# Nanobody mutations against an OmpH family outer membrane protein

Target, an OmpH family outer membrane protein (possibly a single domain of it): MSTNLDYLNPNLLPLEDKVNAYLAAEKDLQRAQVEAVNLSSEQIQEAAAAQQFEQRSATGSFPQHAEEVQQKLQNLHEDITRLRQEIIQLLPVRDEWVKVNLGYGPSRVGAFQVAGSAGDYELRVIQ

Starting nanobody binder, numbered sequentially along the chain: QVQLVESGGGLVQAGGSLRLSCAASRRNPNIAVMAWFRQAPGKEREFVAKIIIRNGITTYGDSVKGRFTISRDNAEYLVYLQMDSLKPEDTAVYYCAALEIPFFVYSFEPTLYWGQGTQVTVSS

Co-folded model of the target and the binder:
Amino acid sequence: MSTNLDYLNPNLLPLEDKVNAYLAAEKDLQRAQVEAVNLSSEQIQEAAAAQQFEQRSATGSFPQHAEEVQQKLQNLHEDITRLRQEIIQLLPVRDEWVKVNLGYGPSRVGAFQVAGSAGDYELRVIQ
Amino acid sequence: QVQLVESGGGLVQAGGSLRLSCAASRRNPNIAVMAWFRQAPGKEREFVAKIIIRNGITTYGDSVKGRFTISRDNAEYLVYLQMDSLKPEDTAVYYCAALEIPFFVYSFEPTLYWGQGTQVTVSS
């Protein structure tokens, strides 16, 4: 009974919105990383003829769409970091699970203290 | 700083088989692609085969398709090139390459490492 009241608490609507946005950004990050691998893999074959690759290469040595993927990765990382902190700030408790409605059954979110680091919290989400 | 060591090169008769190995000097989870290239005297370096470590997808150069097979072990740091139905035109120094892609907060920075090469000679 108390869990149903917590689930319907209107103060949790901003939390649920942020958690959904966070999960979407995490999926977008995974897709962008796959895109980066595929792009770099195709460029290996071009490098064979020109010997353009070195033991290390700077970001600016890639084609224009490589720069776009790098910008996308940076933007997603910044968004995820911001959303994680906002979720932690919105959580009503620490070291406990809060039930949320994410559309697919019982989901939980919580901020748990990082081992050996007082005052630092990590976000955990269960769908 | 990944060092790659090739092995398995040598002399073989046309129609024969050879298996090359490439080992990284240390485990590196950011290695996303392993590849083989070759260079015959007086020619440009030619792409032979690559494998994307995460999903095992392979790609081959046209001149070796159907005859060569790239594979990896489960440890992600050892890659093989099985070469069957060898022809004199396959004579070259074979190089292993590894593409490292660490994902940083602000970017990803691909780095390509090369081995020193191993000689393969196919006699008629």

All structures and binding effects here were computed, and none should be taken as an experimental finding.

Mutant 1. R54->F/F104->P/V105->G: predicted binding deteriorated versus the running best, at this point the starting design. Binder R54 in CDR2 had rested against target V34, and V105 in CDR3 against target H77, while F104 had no consistent partner. The mutant could not be placed reliably on the target. Glycine removed the side chain that met H77 and may have loosened the loop, but the effects of the three mutations could not be separated.

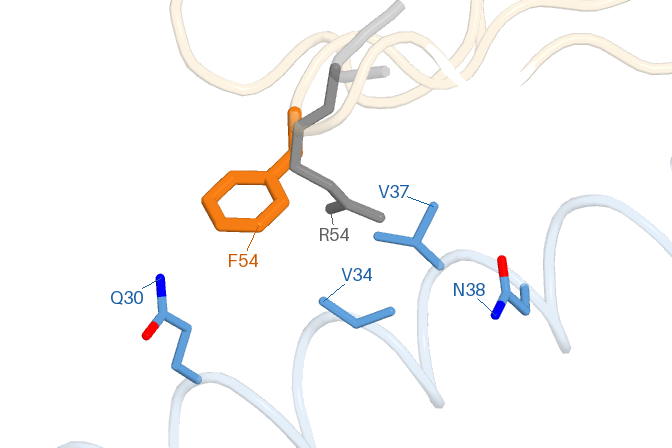
R54->F near target Q30, V34, V37 and N38, with the old side chain in gray, the new one in orange and target residues in blue. Throughout, dashed lines are the polar contacts of just the one model drawn; only those that persist from model to model count as bonds in the text.

Mutant 2. The I52->N mutant was compared with the running best, and its predicted binding was judged worse. Binder I52 in CDR2 had only grazed target V37, N38 and S41, yet with asparagine there the complex had no dependable arrangement. Such light contact hardly explained the loss. The shape and nonpolar surface of isoleucine may have helped seat CDR2 against the target helix.

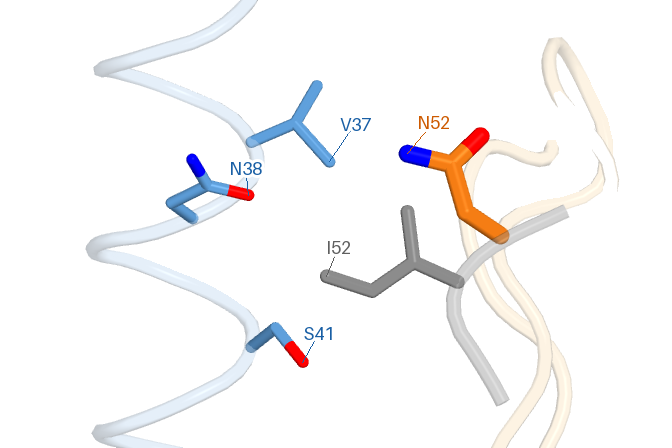
I52->N beside target V37, N38 and S41.

Mutant 3. When the binder took on K50->T/T111->A, the predicted result was a large loss of binding. Binder K50 in CDR2 had hydrogen-bonded to target S41, including its backbone, and to Q45, and had formed a salt bridge with E42. T111 in CDR3 had no lasting contact. The mutant's position on the target was uncertain. Losing the lysine was the likelier cause, although the pair alone could not establish that.

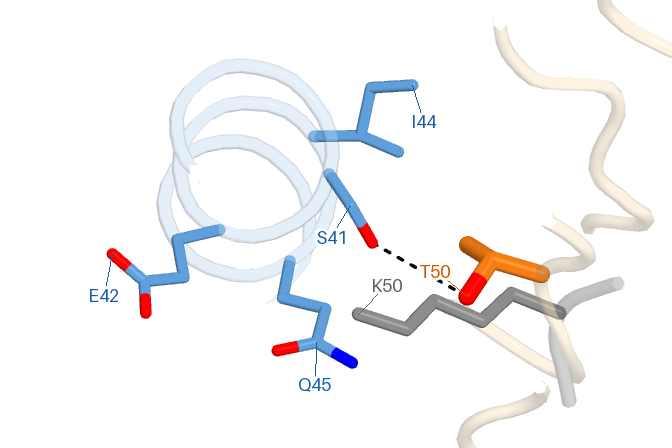
K50->T with target S41, E42, I44 and Q45.

Mutant 4. It seemed that G56->D/I57->N left predicted affinity about where it was. Neither CDR2 position engaged the target consistently before or after, which probably explained why polar side chains were tolerated. Elsewhere, binder Y106 picked up contact with target H77, and binder K50 lost its hydrogen bond to target Q45. The starting design remained the running best.

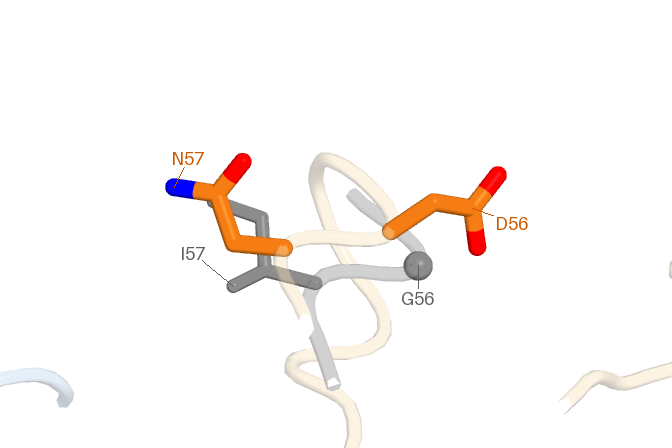
G56->D/I57->N, with no target residue near enough to be drawn.

Mutant 5. K50->T: predicted binding deteriorated sharply versus the running best. No trustworthy bound structure emerged, and this time the lysine replacement alone was enough. Threonine is uncharged and much shorter, so it presumably could not reach the polar patch of target S41, E42 and Q45. Since mutant 4 had shed the Q45 bond without evident cost, the other interactions of the lysine probably mattered more.

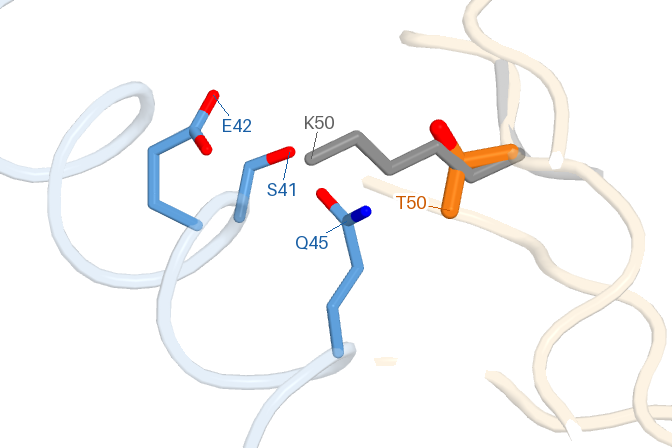
K50->T laid onto the earlier design's pose, near target S41, E42 and Q45.

Mutant 6. The R54->Y/I101->T/Y106->G mutant was set against the running best, and its predicted binding was judged far worse. All three binder residues had touched the target: R54 at V34, and the CDR3 residues I101 at V37 and Y106 at Q74. How the mutant would sit was left unresolved. Threonine may have weakened the hydrophobic pairing with target V37, but no single mutation could be blamed.

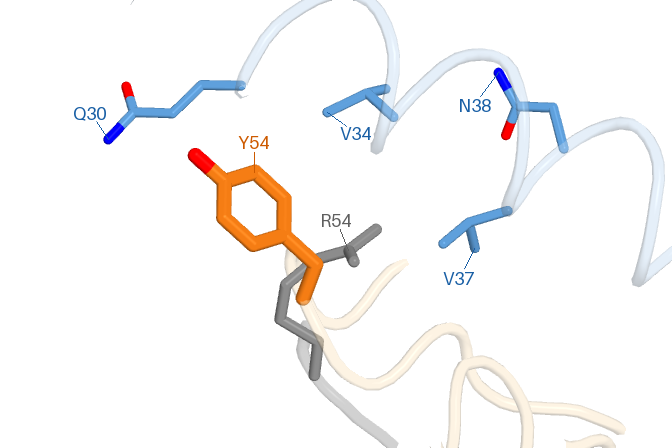
R54->Y near target Q30, V34, V37 and N38.

Mutant 7. With I52->M in the binder, the predicted result was a loss of binding. The light contacts of isoleucine with target V37, N38 and S41 gave way to a complex that could not be modelled with any certainty. Methionine is also hydrophobic, so nonpolar character alone appeared insufficient. Together with mutant 2, this suggested a preference for a compact, branched hydrocarbon side chain.

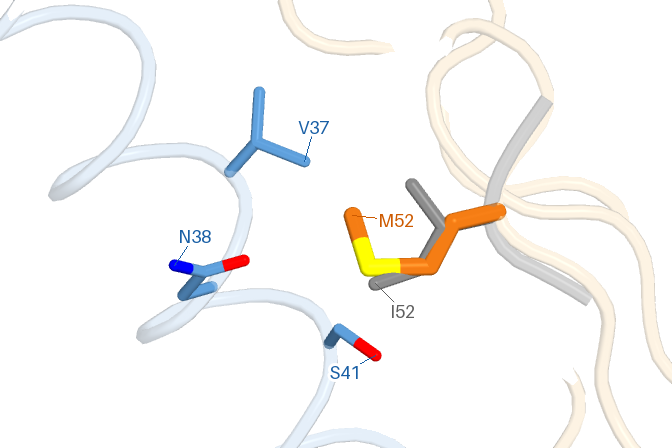
I52->M superimposed on the earlier design's pose, beside target V37, N38 and S41.

Mutant 8. It appeared that L99->G/F103->S/F108->L left predicted affinity far lower. In CDR3, L99 had lain against target S40 and I44, and F103 against target Q33, A36 and L73. Binder F108 had covered target A36, Q70 and L73 while its backbone hydrogen-bonded to Q70. The two rings had thus bridged two helical stretches of the target. No settled binding mode was found for the mutant, plausibly because so much hydrophobic surface was removed at once.

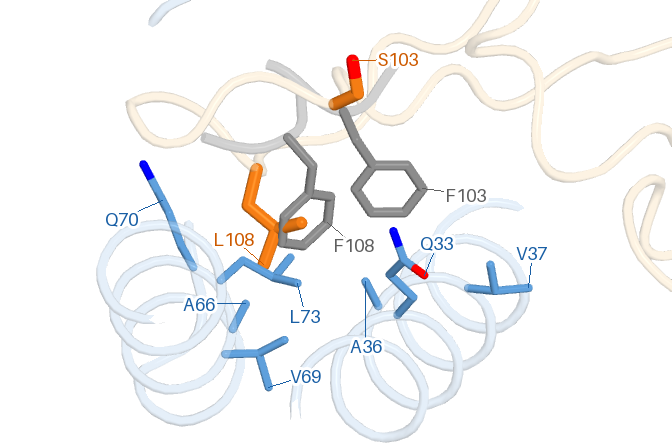
F108->L and F103->S among target Q33, A36, V37, A66, V69, Q70 and L73.

Mutant 9. V33->L: predicted binding fell steeply versus the running best. Binder V33 in CDR1 had just brushed target S41 and I44, and the leucine version could not be positioned with assurance. The old contacts gave little warning of so large an effect. One possible reading was that the longer side chain crowded the target helix or the neighboring binder loops.

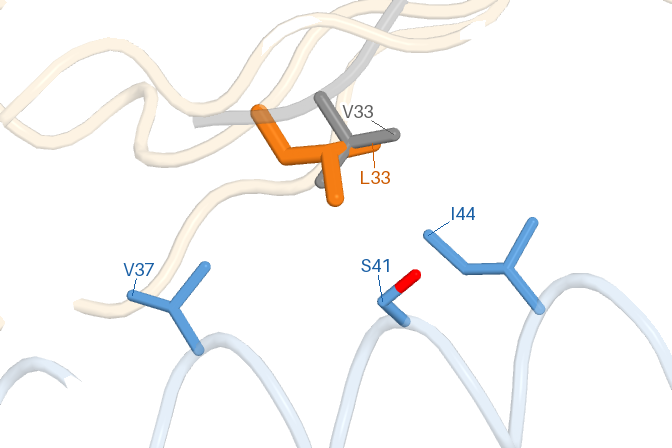
V33->L facing target V37, S41 and I44.

Mutant 10. The N30->D/S107->R mutant was weighed against the running best, and its predicted binding was judged better. Binder position 30 in CDR1 had no regular target partner with either residue, and position 107 in CDR3 only skimmed target Q70 before and after. The changes lay elsewhere: binder framework residue F37 gained contact with target Q45, binder L99 with target F62, and binder F108 with target A66. Binder K50 lost its bond to target Q45. The new charges may have shifted the loops, but their own contacts did not account for the gain. Both mutations were carried forward in the new running best.

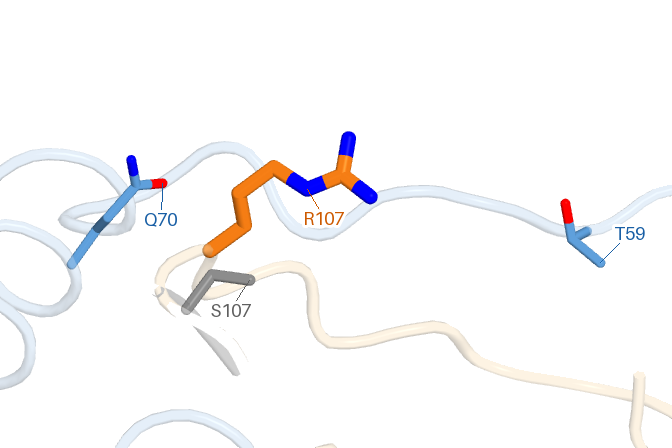
S107->R near target T59 and Q70.

Mutant 11. When the binder took on F108->W/L112->V/Y113->V, the predicted result was a severe loss of binding. Binder W108 kept the phenylalanine's contacts with target A36, A66, V69, Q70 and L73, added L39 and S40, and hydrogen-bonded to S40. Further along CDR3, V112 still met target I44, and position 113 remained without a stable partner. Binder K50 regained its bond to target Q45, and binder P110 reached target S40. However, binder L99 and P110 both lost target F62, and framework W114 lost a hydrogen bond to target Q51. The larger ring may have displaced the loop, or the valines may have supported it less well. In either case, extra contacts at one position did not make a better design.

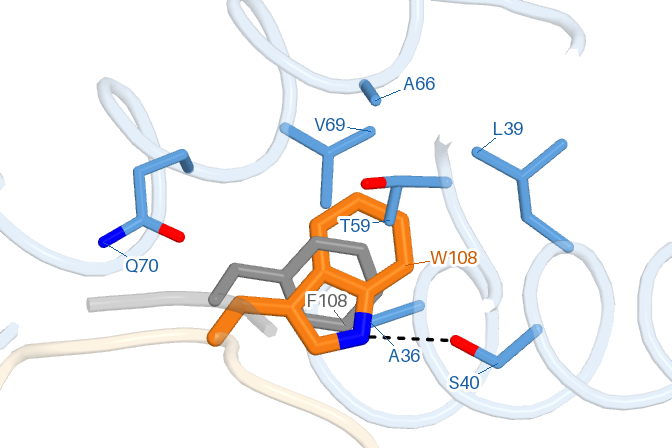
F108->W among target A36, L39, S40, T59, A66, V69 and Q70.

Mutant 12. It seemed that F104->P/V105->P/Y106->G left predicted affinity higher. In the running best, binder F104 and V105 had no persistent contacts, while Y106 lay against target H77 and hydrogen-bonded to it. Afterwards, P104 sat against target L73, Q74 and H77, with P105 lightly touching H77 and G106 lightly touching Q70. Binder P110 gained target S40, and binder F103 lost target A36. Proline restricts the backbone and glycine permits tight turns, so the trio may have shaped the CDR3 tip to fit this helix. F104->P and Y106->G had each appeared in a poorer combination (mutants 1 and 6), showing that those results were no verdict on the individual mutations. All three were kept in the running best.

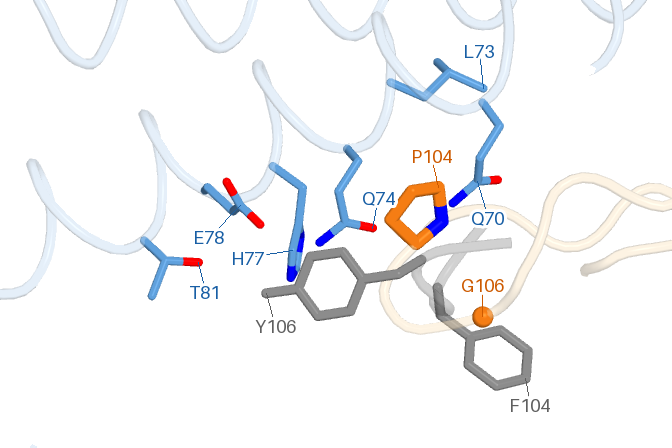
Y106->G and F104->P alongside target Q70, L73, Q74, H77, E78 and T81.

Mutant 13. P102->K: predicted binding improved over the running best. Neither residue at this CDR3 position held a contact with the target, but the surrounding loop adjusted. Binder F103 recovered target A36, P105 settled against target H77, and G106 formed a backbone-to-backbone hydrogen bond with target Q74. Meanwhile, binder P104 lost target L73 and H77, and binder F108 lost target A66. The benefit was probably indirect, with removal of the proline freeing the backbone to fit differently. This mutant became the running best.

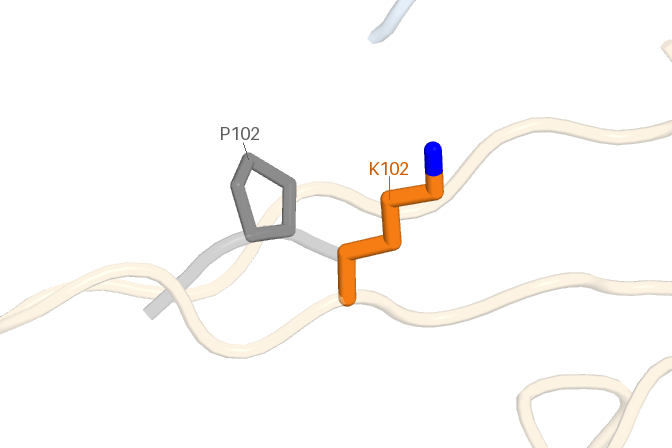
P102->K, with no target residue close enough to be shown.

Mutant 14. The I52->L mutant was compared with the running best, and its predicted binding was judged about equivalent. Binder I52 now rested on target S41, whereas leucine made only glancing contact with target N38 and S41. Its tolerance fitted the idea that a branched hydrocarbon suits this position, although asparagine and methionine had been tried in an earlier design. I52 was retained.

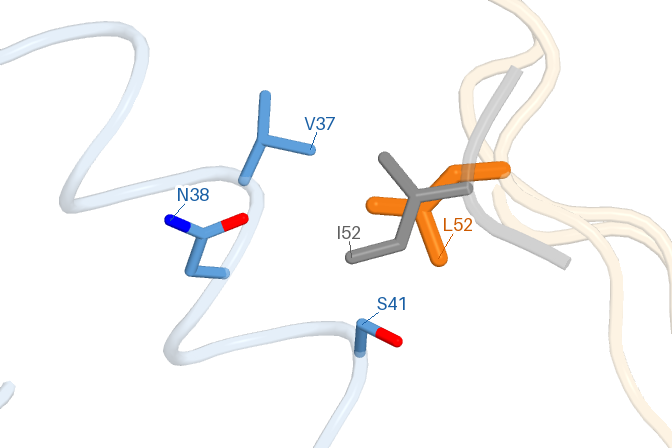
I52->L beside target V37, N38 and S41.

Mutant 15. With R54->P/L99->P/T111->L in the binder, the predicted result was a large loss of binding. Binder R54 had been in marginal contact with target V34, L99 had lain against target S40, and T111 had no consistent partner. The mutant yielded no credible placement. Proline lacks a backbone NH and could have distorted CDR2 or the base of CDR3, though the individual effects were unresolved.

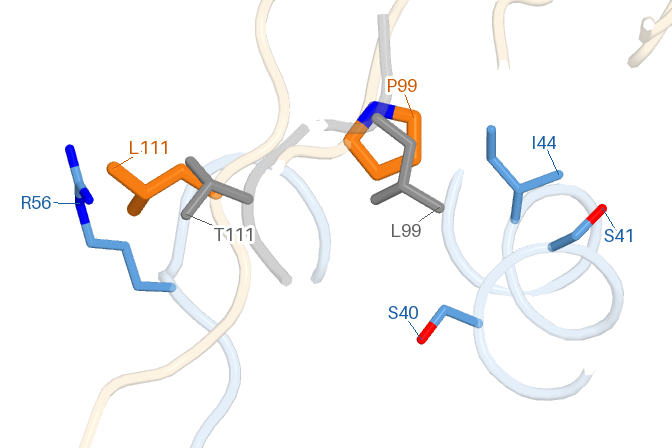
L99->P and T111->L laid onto the earlier design's pose, near target S40, S41, I44 and R56.

The best design overall was mutant 13, carrying N30->D/P102->K/F104->P/V105->P/Y106->G/S107->R. Its predicted binding was far better than that of the starting design, and its interface was modelled with confidence.

Final sequence: QVQLVESGGGLVQAGGSLRLSCAASRRNPDIAVMAWFRQAPGKEREFVAKIIIRNGITTYGDSVKGRFTISRDNAEYLVYLQMDSLKPEDTAVYYCAALEIKFPPGRFEPTLYWGQGTQVTVSS

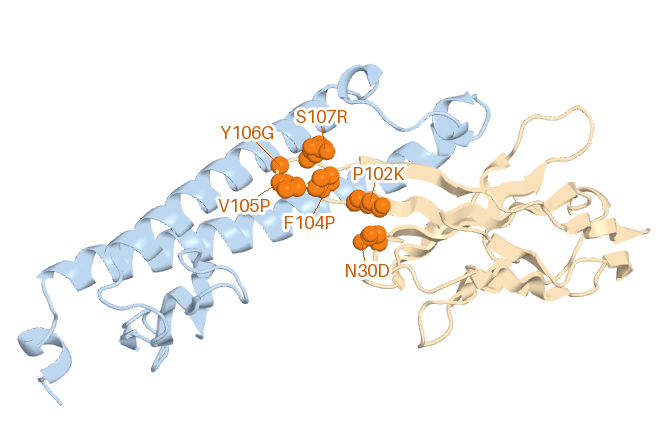
The whole final complex, with the target in pale blue, the binder in pale orange and side chains that differ from the start as orange spheres.

The predictions favored a mostly hydrophobic binder surface spanning two helical stretches of the target. Along the first, binder A32 and I101 met target V37, binder L99 met target S40, and binder F37, F47 and L112 covered target I44, Q45 and A48. Target S41 was best served by a lysine at binder position 50 to donate hydrogen bonds, valine at 33, and isoleucine or leucine at 52. Binder P110 and W114 extended the interface to target F62 and F53.

Between the helices, the predictions favored phenylalanines at binder positions 103 and 108, sharing target A36 and L73, although neither was tested alone. Along the second helix, they favored a Pro-Pro-Gly tip at binder positions 104 to 106, preceded by lysine rather than proline at 102. In that arrangement, binder P105 met target H77, and the backbones of binder G106 and F108 bonded to target Q74 and Q70. Binder D30 and R107 were favored as a pair, for reasons that stayed unclear.

The clearest changes to avoid in the binder were K50->T, V33->L, I52->N and I52->M, each predicted to weaken binding on its own. Combinations that replaced binder R54, L99, I101, F103 or F108 also fared poorly, with the individual causes unknown.